Shaping a nanobody against an AP2 domain-containing protein

The target is an AP2 domain-containing protein from an unclassified Sarcina, possibly just one domain of it.

Target sequence: MTAKELQKYFKDHLVPSRLYNMKGGHHKNRICLGWDKNRQEWEVYYSEGKAKIGLMQFDNESEACQRMKEEVSTVMELIYGLKIVS

Starting nanobody (VHH): QVQLAETGGGLVQPGGARTLSCAASESVSRFYRLGWYRQAPGKPRELVAEILFTGFIRYGDSLKGRFTISRDNAANTVNLQMNNLAPEDTALYYCNAARYTGGEWYDYWGQGTQVTVSS

The predicted pose of the binder on its target:
């Protein structure tokens, strides 16, 4: 699974865009998927302004995307009581 | 090696309150999950409260909204506020943290702090 495919998956399942970001960086309160050029690795984290909370690092895009999908799905369940298609 | 150190245990009267604190040797912002567990003699260890990296909180089923977990990134602690304590809350309370690094999941545990609610 690529980041482009995952973004389409989130849009198709009506995941609110405010819950996530697919381009890394710093955000007010979002689950983020990013690429670290210096370490040559994928990242999944929660962004609180400049802080990257719970940073997880992956050597490959598919593993990072799977983690990102699982974490966004958990948030959808906890906030809205909605399961995203498994 | 991540080290977790619990403080705030001790003897408390029924109906009393107590705050447990857990200090980590690394920034608490680096963890996927931080939590408190407890174990009374002869019972399995049970979840008291946990906070995920997203800020979402889960409490154990045996609790009646009397306990509150919080993460303090500035103080580098995870705290458990306990209110209206009863004898059944007597237990050894453990801090727990989880992290994903180097392709593996790691769980870290403190040594525990005893909370005793006297009659």
């Amino acid at each position: 699974m690529t980041a482009k495919e995952l973004q389409k998956y989130f849009k198709d399942h009506l995941v609110p865009s405010r819950l996530y970001n697919m381009k890394g960086g710093h955000h007010k309160n979002r689950i983020c998927l990013g690429w670290d050029k210096n370490r040559q690795e994928w990242e999944v984290y929660y962004s609180e302004g400049k802080a990257k909370i719970g940073l997880m690092q992956f050597d490959n895009e598919s593993e990072a995307c799977q983690r990102m999908k699982e974490e966004v799905s958990t948030v959808m369940e906890l906030i809205y009581g909605l399961k995203i298609v498994s | 090696q991540v080290q977790l150190a619990e403080t705030g245990g001790g003897l408390v009267q029924p109906g009393g309150a107590r705050t447990l604190s857990c200090a980590a040797s690394e920034s608490v912002s680096r963890f996927y999950r931080l939590g408190w567990y407890r174990q009374a003699p002869g019972k399995p260890r049970e979840l008291v409260a946990e906070i995920l990296f997203t800020g979402f909180i889960r409490y154990g089923d045996s609790l009646k909204g009397r306990f509150t977990i919080s993460r303090d990134n500035a103080a580098n602690t995870v705290n458990l506020q306990m209110n209206n304590l009863a004898p059944e809350d007597t237990a050894l309370y453990y801090c727990n943290a989880a992290r994903y690094t180097g392709g593996e999941w790691y769980d870290y545990w403190g040594q525990g702090t005893q909370v005793t609610v006297s009659s």

Residues are numbered sequentially along each chain, not by an antibody scheme. All structures and outcomes here are model predictions, untested by experiment.

The starting binder lies across the target's strands and a neighbouring helical surface. In CDR1, S29 makes a backbone hydrogen bond with target G54, while Y32 touches target M56 and hydrogen-bonds to target E71. In CDR2, F53 nestles among target Y45, Y46, I53, G54, M56 and E71. Binder T54 meets target I31, Y46 and V75, and binder F56 covers the helical target residues V75, L78 and I79. In CDR3, Y100 rests on target M56 and F58, and W105 on target R67. Framework R71 forms a salt bridge with target E48.

Each variant is built from the working design, the best so far, and compared with it. All mutations are in the binder.

1. What happens with F31L in CDR1 and T54I in CDR2? Predicted affinity falls sharply. Binder F31 only grazed target G54, whereas T54 fitted against target I31, Y46 and V75. Isoleucine might seem suited to those hydrophobic neighbours, but it is larger and lacks threonine's hydroxyl. The variant has no reliable modelled position, so the cause stays uncertain.

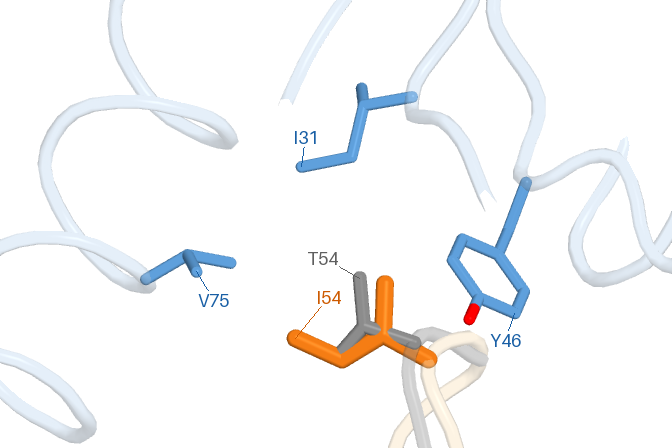
T54I beside target I31, Y46 and V75, with the old side chain gray, the new one orange and target residues blue. The close-ups each come from a single predicted structure, whose polar contacts are dashed; the text goes by what most predictions agree on, which may be fewer bonds.

2. How do S29L, F53T and W105D fare? They underperform badly in silico, and no dependable pose emerges. Binder S29 bonded through its backbone, which leucine could also do. The other mutations remove aromatic rings, one from the patch around target Y46 and one from target R67. Aspartate could in principle pair with that arginine, but the lost packing may matter more.

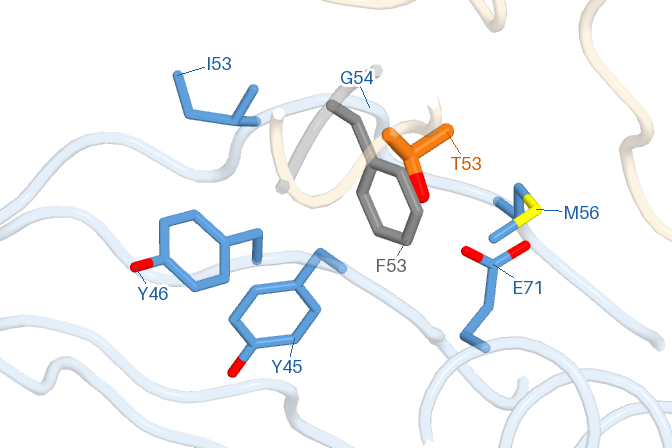
F53T with target Y45, Y46, I53, G54, M56 and E71.

3. What about S29T in CDR1 with Y100W in CDR3? Predicted affinity rises, and this becomes the working design. Binder T29 keeps the backbone bond to target G54 and, with its extra methyl group, now contacts target I53. W100 still covers target M56 and F58 and adds a hydrogen bond to the backbone of target Q57, as its ring NH allows. Either gain could contribute.

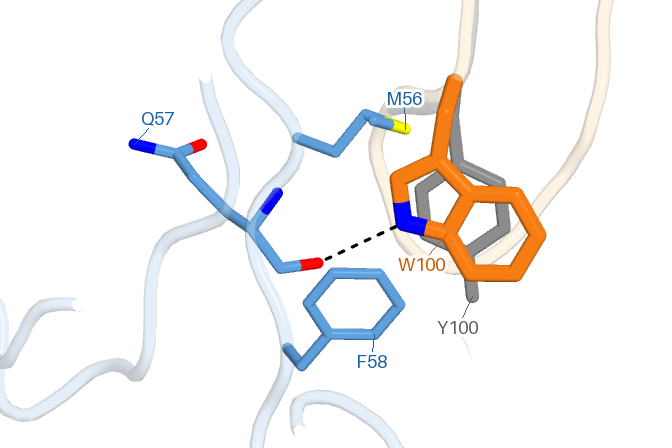
Y100W with target M56, Q57 and F58.

4. Where do F31V, T54W and R58Y lead? To a steep fall in predicted affinity. Binder W54 keeps threonine's partners and also reaches target L78 and I79, Y58 settles on the same leucine, and V31 remains peripheral. However, binder F56 loses target V75. The bulky tryptophan may crowd its neighbour, a reminder that broader contact need not mean better fit.

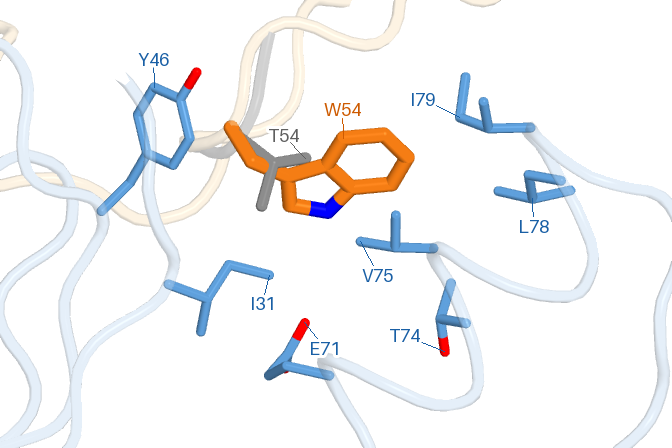
T54W with target I31, Y46, E71, T74, V75, L78 and I79.

5. What do R30N and F31M in CDR1 do alongside W105F in CDR3? The variant underperforms in silico. Binder residues 30 and 31 still only brush the target's G54 loop. The smaller F105 lets go of target R67, which binder W100 picks up while losing its bond to the target Q57 backbone. Binder G103 bonds there instead. This CDR3 rearrangement may be costly, though the CDR1 mutations could also be responsible.

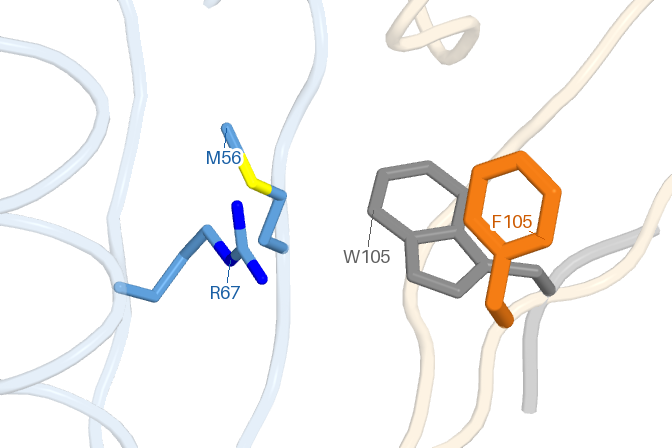
W105F with target M56 and R67.

6. How does the binder respond to Y32F, L52I and F53W? Its predicted affinity falls a long way, and it cannot be placed with confidence. Y32F removes the hydroxyl available to bond with target E71, and F53W enlarges a closely surrounded ring. Both are plausible causes. Binder L52 had no lasting target contact, though it could help shape CDR2.

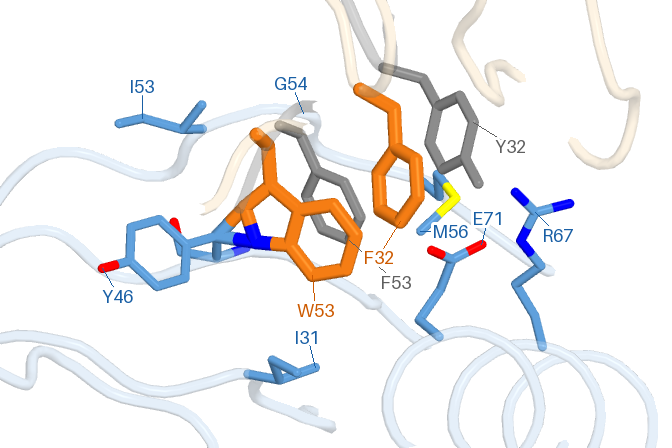
F53W and Y32F with target I31, Y46, I53, G54, M56, R67 and E71.

7. What follows from T54V with W100Y, a return to tyrosine? Predicted affinity falls. Binder Y100 stays on target M56 and F58 but lacks the bond to the target Q57 backbone, consistent with that bond being useful. Valine, close to threonine in shape, retains target I31, Y46 and V75, yet binder F56 slips off V75. Either mutation may carry the cost.

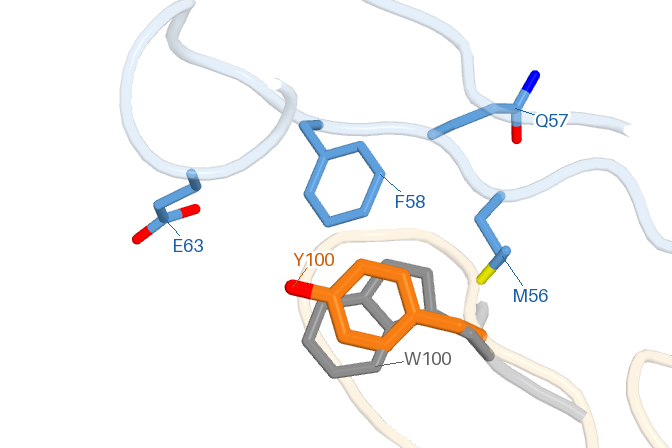
W100Y with target M56, Q57, F58 and E63.

8. And F56Y in CDR2 with E104R and W105F in CDR3? This combination outperforms in silico and is carried forward. Binder Y56 holds target V75 and I79 but releases L78, while neither R104 nor F105 steadily touches the target. Binder R33 gains a salt bridge to target E71 as Y32 loses its bond there. Binder F53 reaches target I31, and W100 now bonds to target Q57 backbone to backbone. The benefit may be indirect, and variant 5 warns against crediting W105F alone.

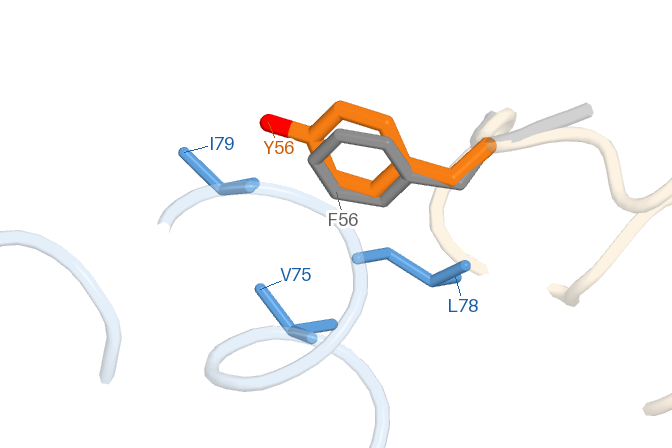
F56Y with target V75, L78 and I79.

9. What comes of F53W, Y56A and G102W? A large fall in predicted affinity, with no trustworthy pose. Besides enlarging binder residue 53, the variant strips away the ring covering target V75 and I79. Binder G102 made a backbone bond with target Q57, and tryptophan may not accommodate a loop shape open to glycine.

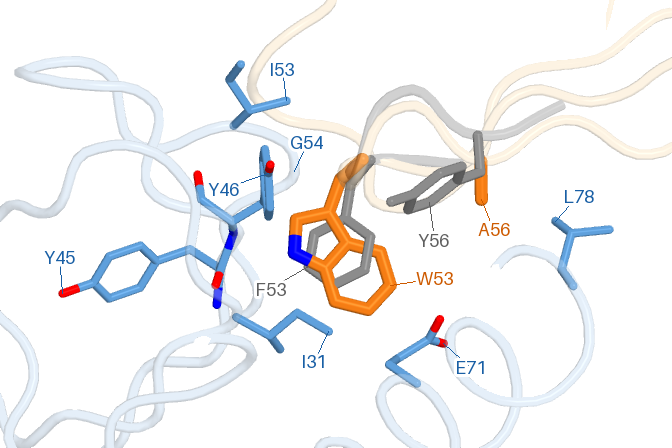
F53W and Y56A with target I31, Y45, Y46, I53, G54, E71 and L78.

10. How about F31R, R33Q and G102S? This variant underperforms heavily in silico and also lacks a credible pose. Neutral glutamine cannot reproduce binder R33's salt bridge to target E71, and serine may restrict the CDR3 backbone beside target Q57. Binder F31 hardly met the target, but its ring might support CDR1.

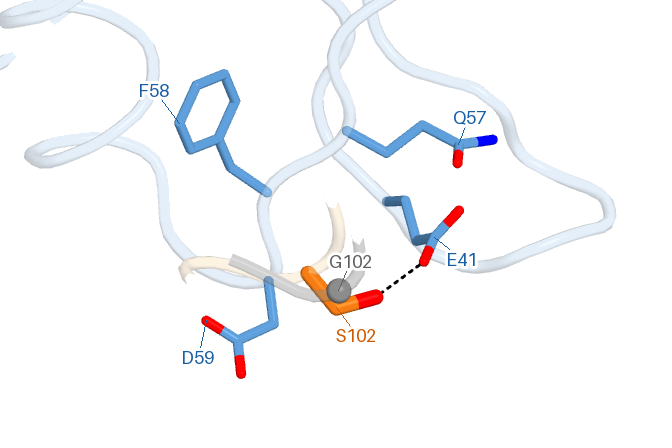
G102S with target E41, Q57, F58 and D59.

11. What is the effect of F53W with T54S in CDR2? Predicted affinity falls. Binder W53 extends to target V44, but S54, lacking threonine's methyl, loses target I31 and V75 and keeps only Y46. Binder Y56 shifts from target V75 to L78. The binder's R33 salt bridge and W100 backbone bond disappear, while Y32 regains target E71 and R71 regains target E48. The new contacts apparently do not compensate.

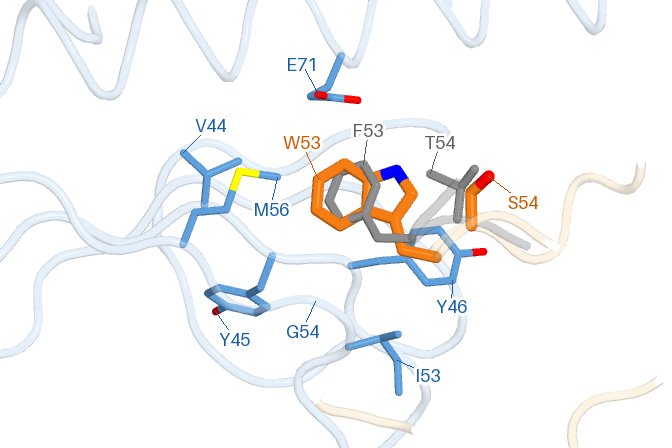
F53W and T54S with target V44, Y45, Y46, I53, G54, M56 and E71.

12. What do Y32H in CDR1 and A98R and R99L in CDR3 bring? A rise in predicted affinity, making this the working design. Binder H32 keeps tyrosine's packing on target M56 and E71 and hydrogen-bonds to that glutamate, a natural partner for its ring NH. Binder R33's salt bridge goes, as does F53's contact with target I31. R98 and L99 make no steady target contact but may reshape CDR3: F105 now meets target M56 and R67, and W100 recovers its earlier bond to the target Q57 backbone.

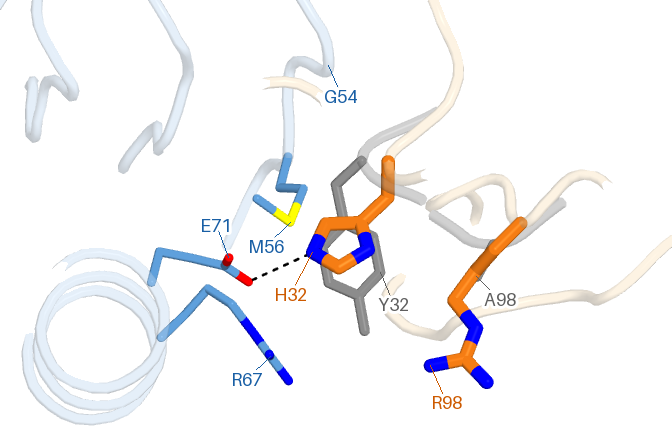
Y32H and A98R with target G54, M56, R67 and E71.

13. What results from R30K, F53L and R58L? Predicted affinity holds about level, so the working design stays. Binder L53 gives up target Y45 and M56 but keeps Y46, I53, G54 and E71, suggesting that an aliphatic side chain can serve here. Binder K30 stays marginal, and L58 largely releases target L78 as Y56 moves there from V75. The salt bridge from binder R71 to target E48 returns, perhaps offsetting the losses.

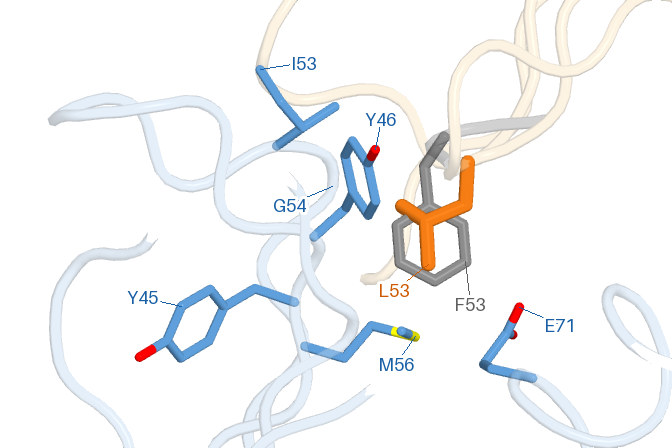
F53L with target Y45, Y46, I53, G54, M56 and E71.

14. How does R30N pair with F53W? The variant underperforms in silico. Binder N30 only skims target G54 and L55. W53 adds target I31 and V44, and binder R71 bridges to target E48, but binder T54 and Y56 both lose target V75, with Y56 moving to L78. The larger ring may displace CDR2, although R30N cannot be ruled out.

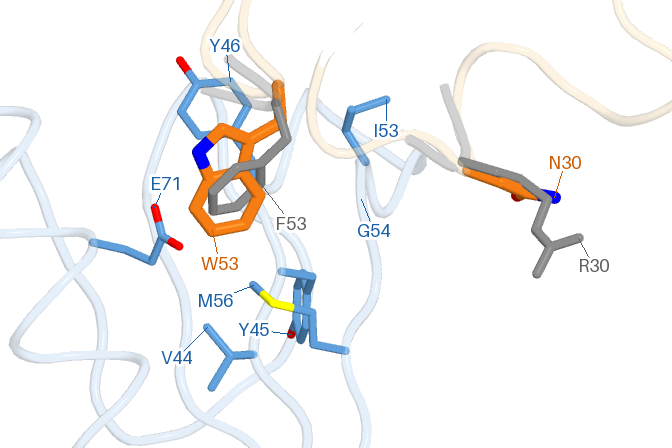
F53W and R30N with target V44, Y45, Y46, I53, G54, M56 and E71.

15. What happens with T29Y in CDR1 and I57M in CDR2? Predicted affinity is essentially unchanged, and neither mutation is kept. Binder Y29 preserves the backbone bond to target G54 and the contact with target I53, and stretches to target A51. Binder M57 loses isoleucine's faint contact with target L78. Position 29 seems to have room for a ring without needing one.

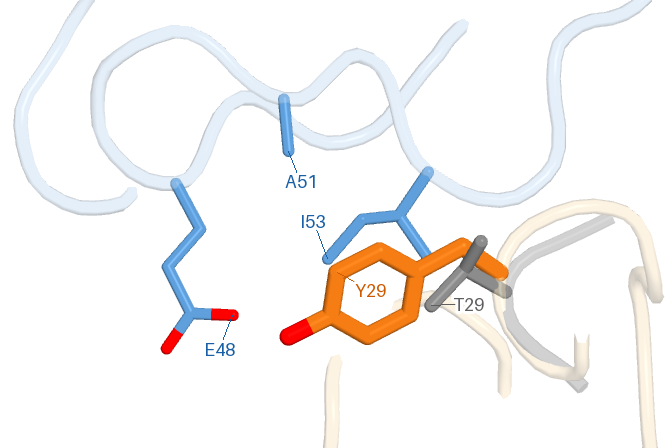
T29Y with target E48, A51 and I53.

16. What about L52F with Y56F in CDR2? The variant roughly ties in silico and is not adopted. Binder F52 lies against target T74 and L78, which leucine scarcely reached, without evident benefit. Binder F56 covers target V75 and I79 just as tyrosine did, suggesting that the ring matters more than the hydroxyl.

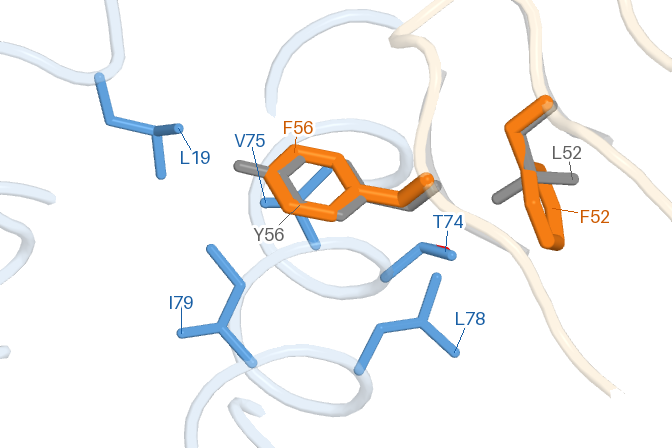
Y56F and L52F with target L19, T74, V75, L78 and I79.

The best design is variant 12, which carries S29T, Y32H, F56Y, A98R, R99L, Y100W, E104R and W105F. It far outperforms the start in silico, and its interface is predicted with confidence.

Final sequence: QVQLAETGGGLVQPGGARTLSCAASESVTRFHRLGWYRQAPGKPRELVAEILFTGYIRYGDSLKGRFTISRDNAANTVNLQMNNLAPEDTALYYCNARLWTGGRFYDYWGQGTQVTVSS

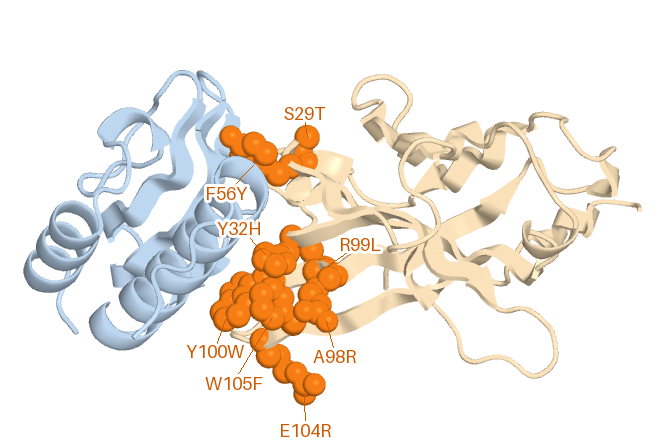
The whole final complex, with the target pale blue, the binder pale orange and side chains that differ from the start as orange spheres.

What does this target want from a binder? The predictions favor a hydrophobic CDR2 of the right size: phenylalanine, or perhaps leucine, at binder position 53 against target Y46 and I53; threonine at 54 against target I31, Y46 and V75; and tyrosine or phenylalanine at 56 over target V75 and I79. In CDR1, they favor a backbone bond from position 29 to target G54, with a side chain that reaches target I53, and a hydrogen-bond donor such as histidine at 32 for target E71. In CDR3, they favor tryptophan at 100, covering target M56 and F58 and bonding to the Q57 backbone, with phenylalanine at 105 near target M56 and R67.

They disfavor tryptophan at binder position 53 and replacing the binder's T54, F31 or G102, since every variant that did so lost predicted affinity. Those mutations always came with others, so each warning is an inference. Extra bulk often added contacts without helping, and the predictions favor a fit that leaves neighbouring residues well seated.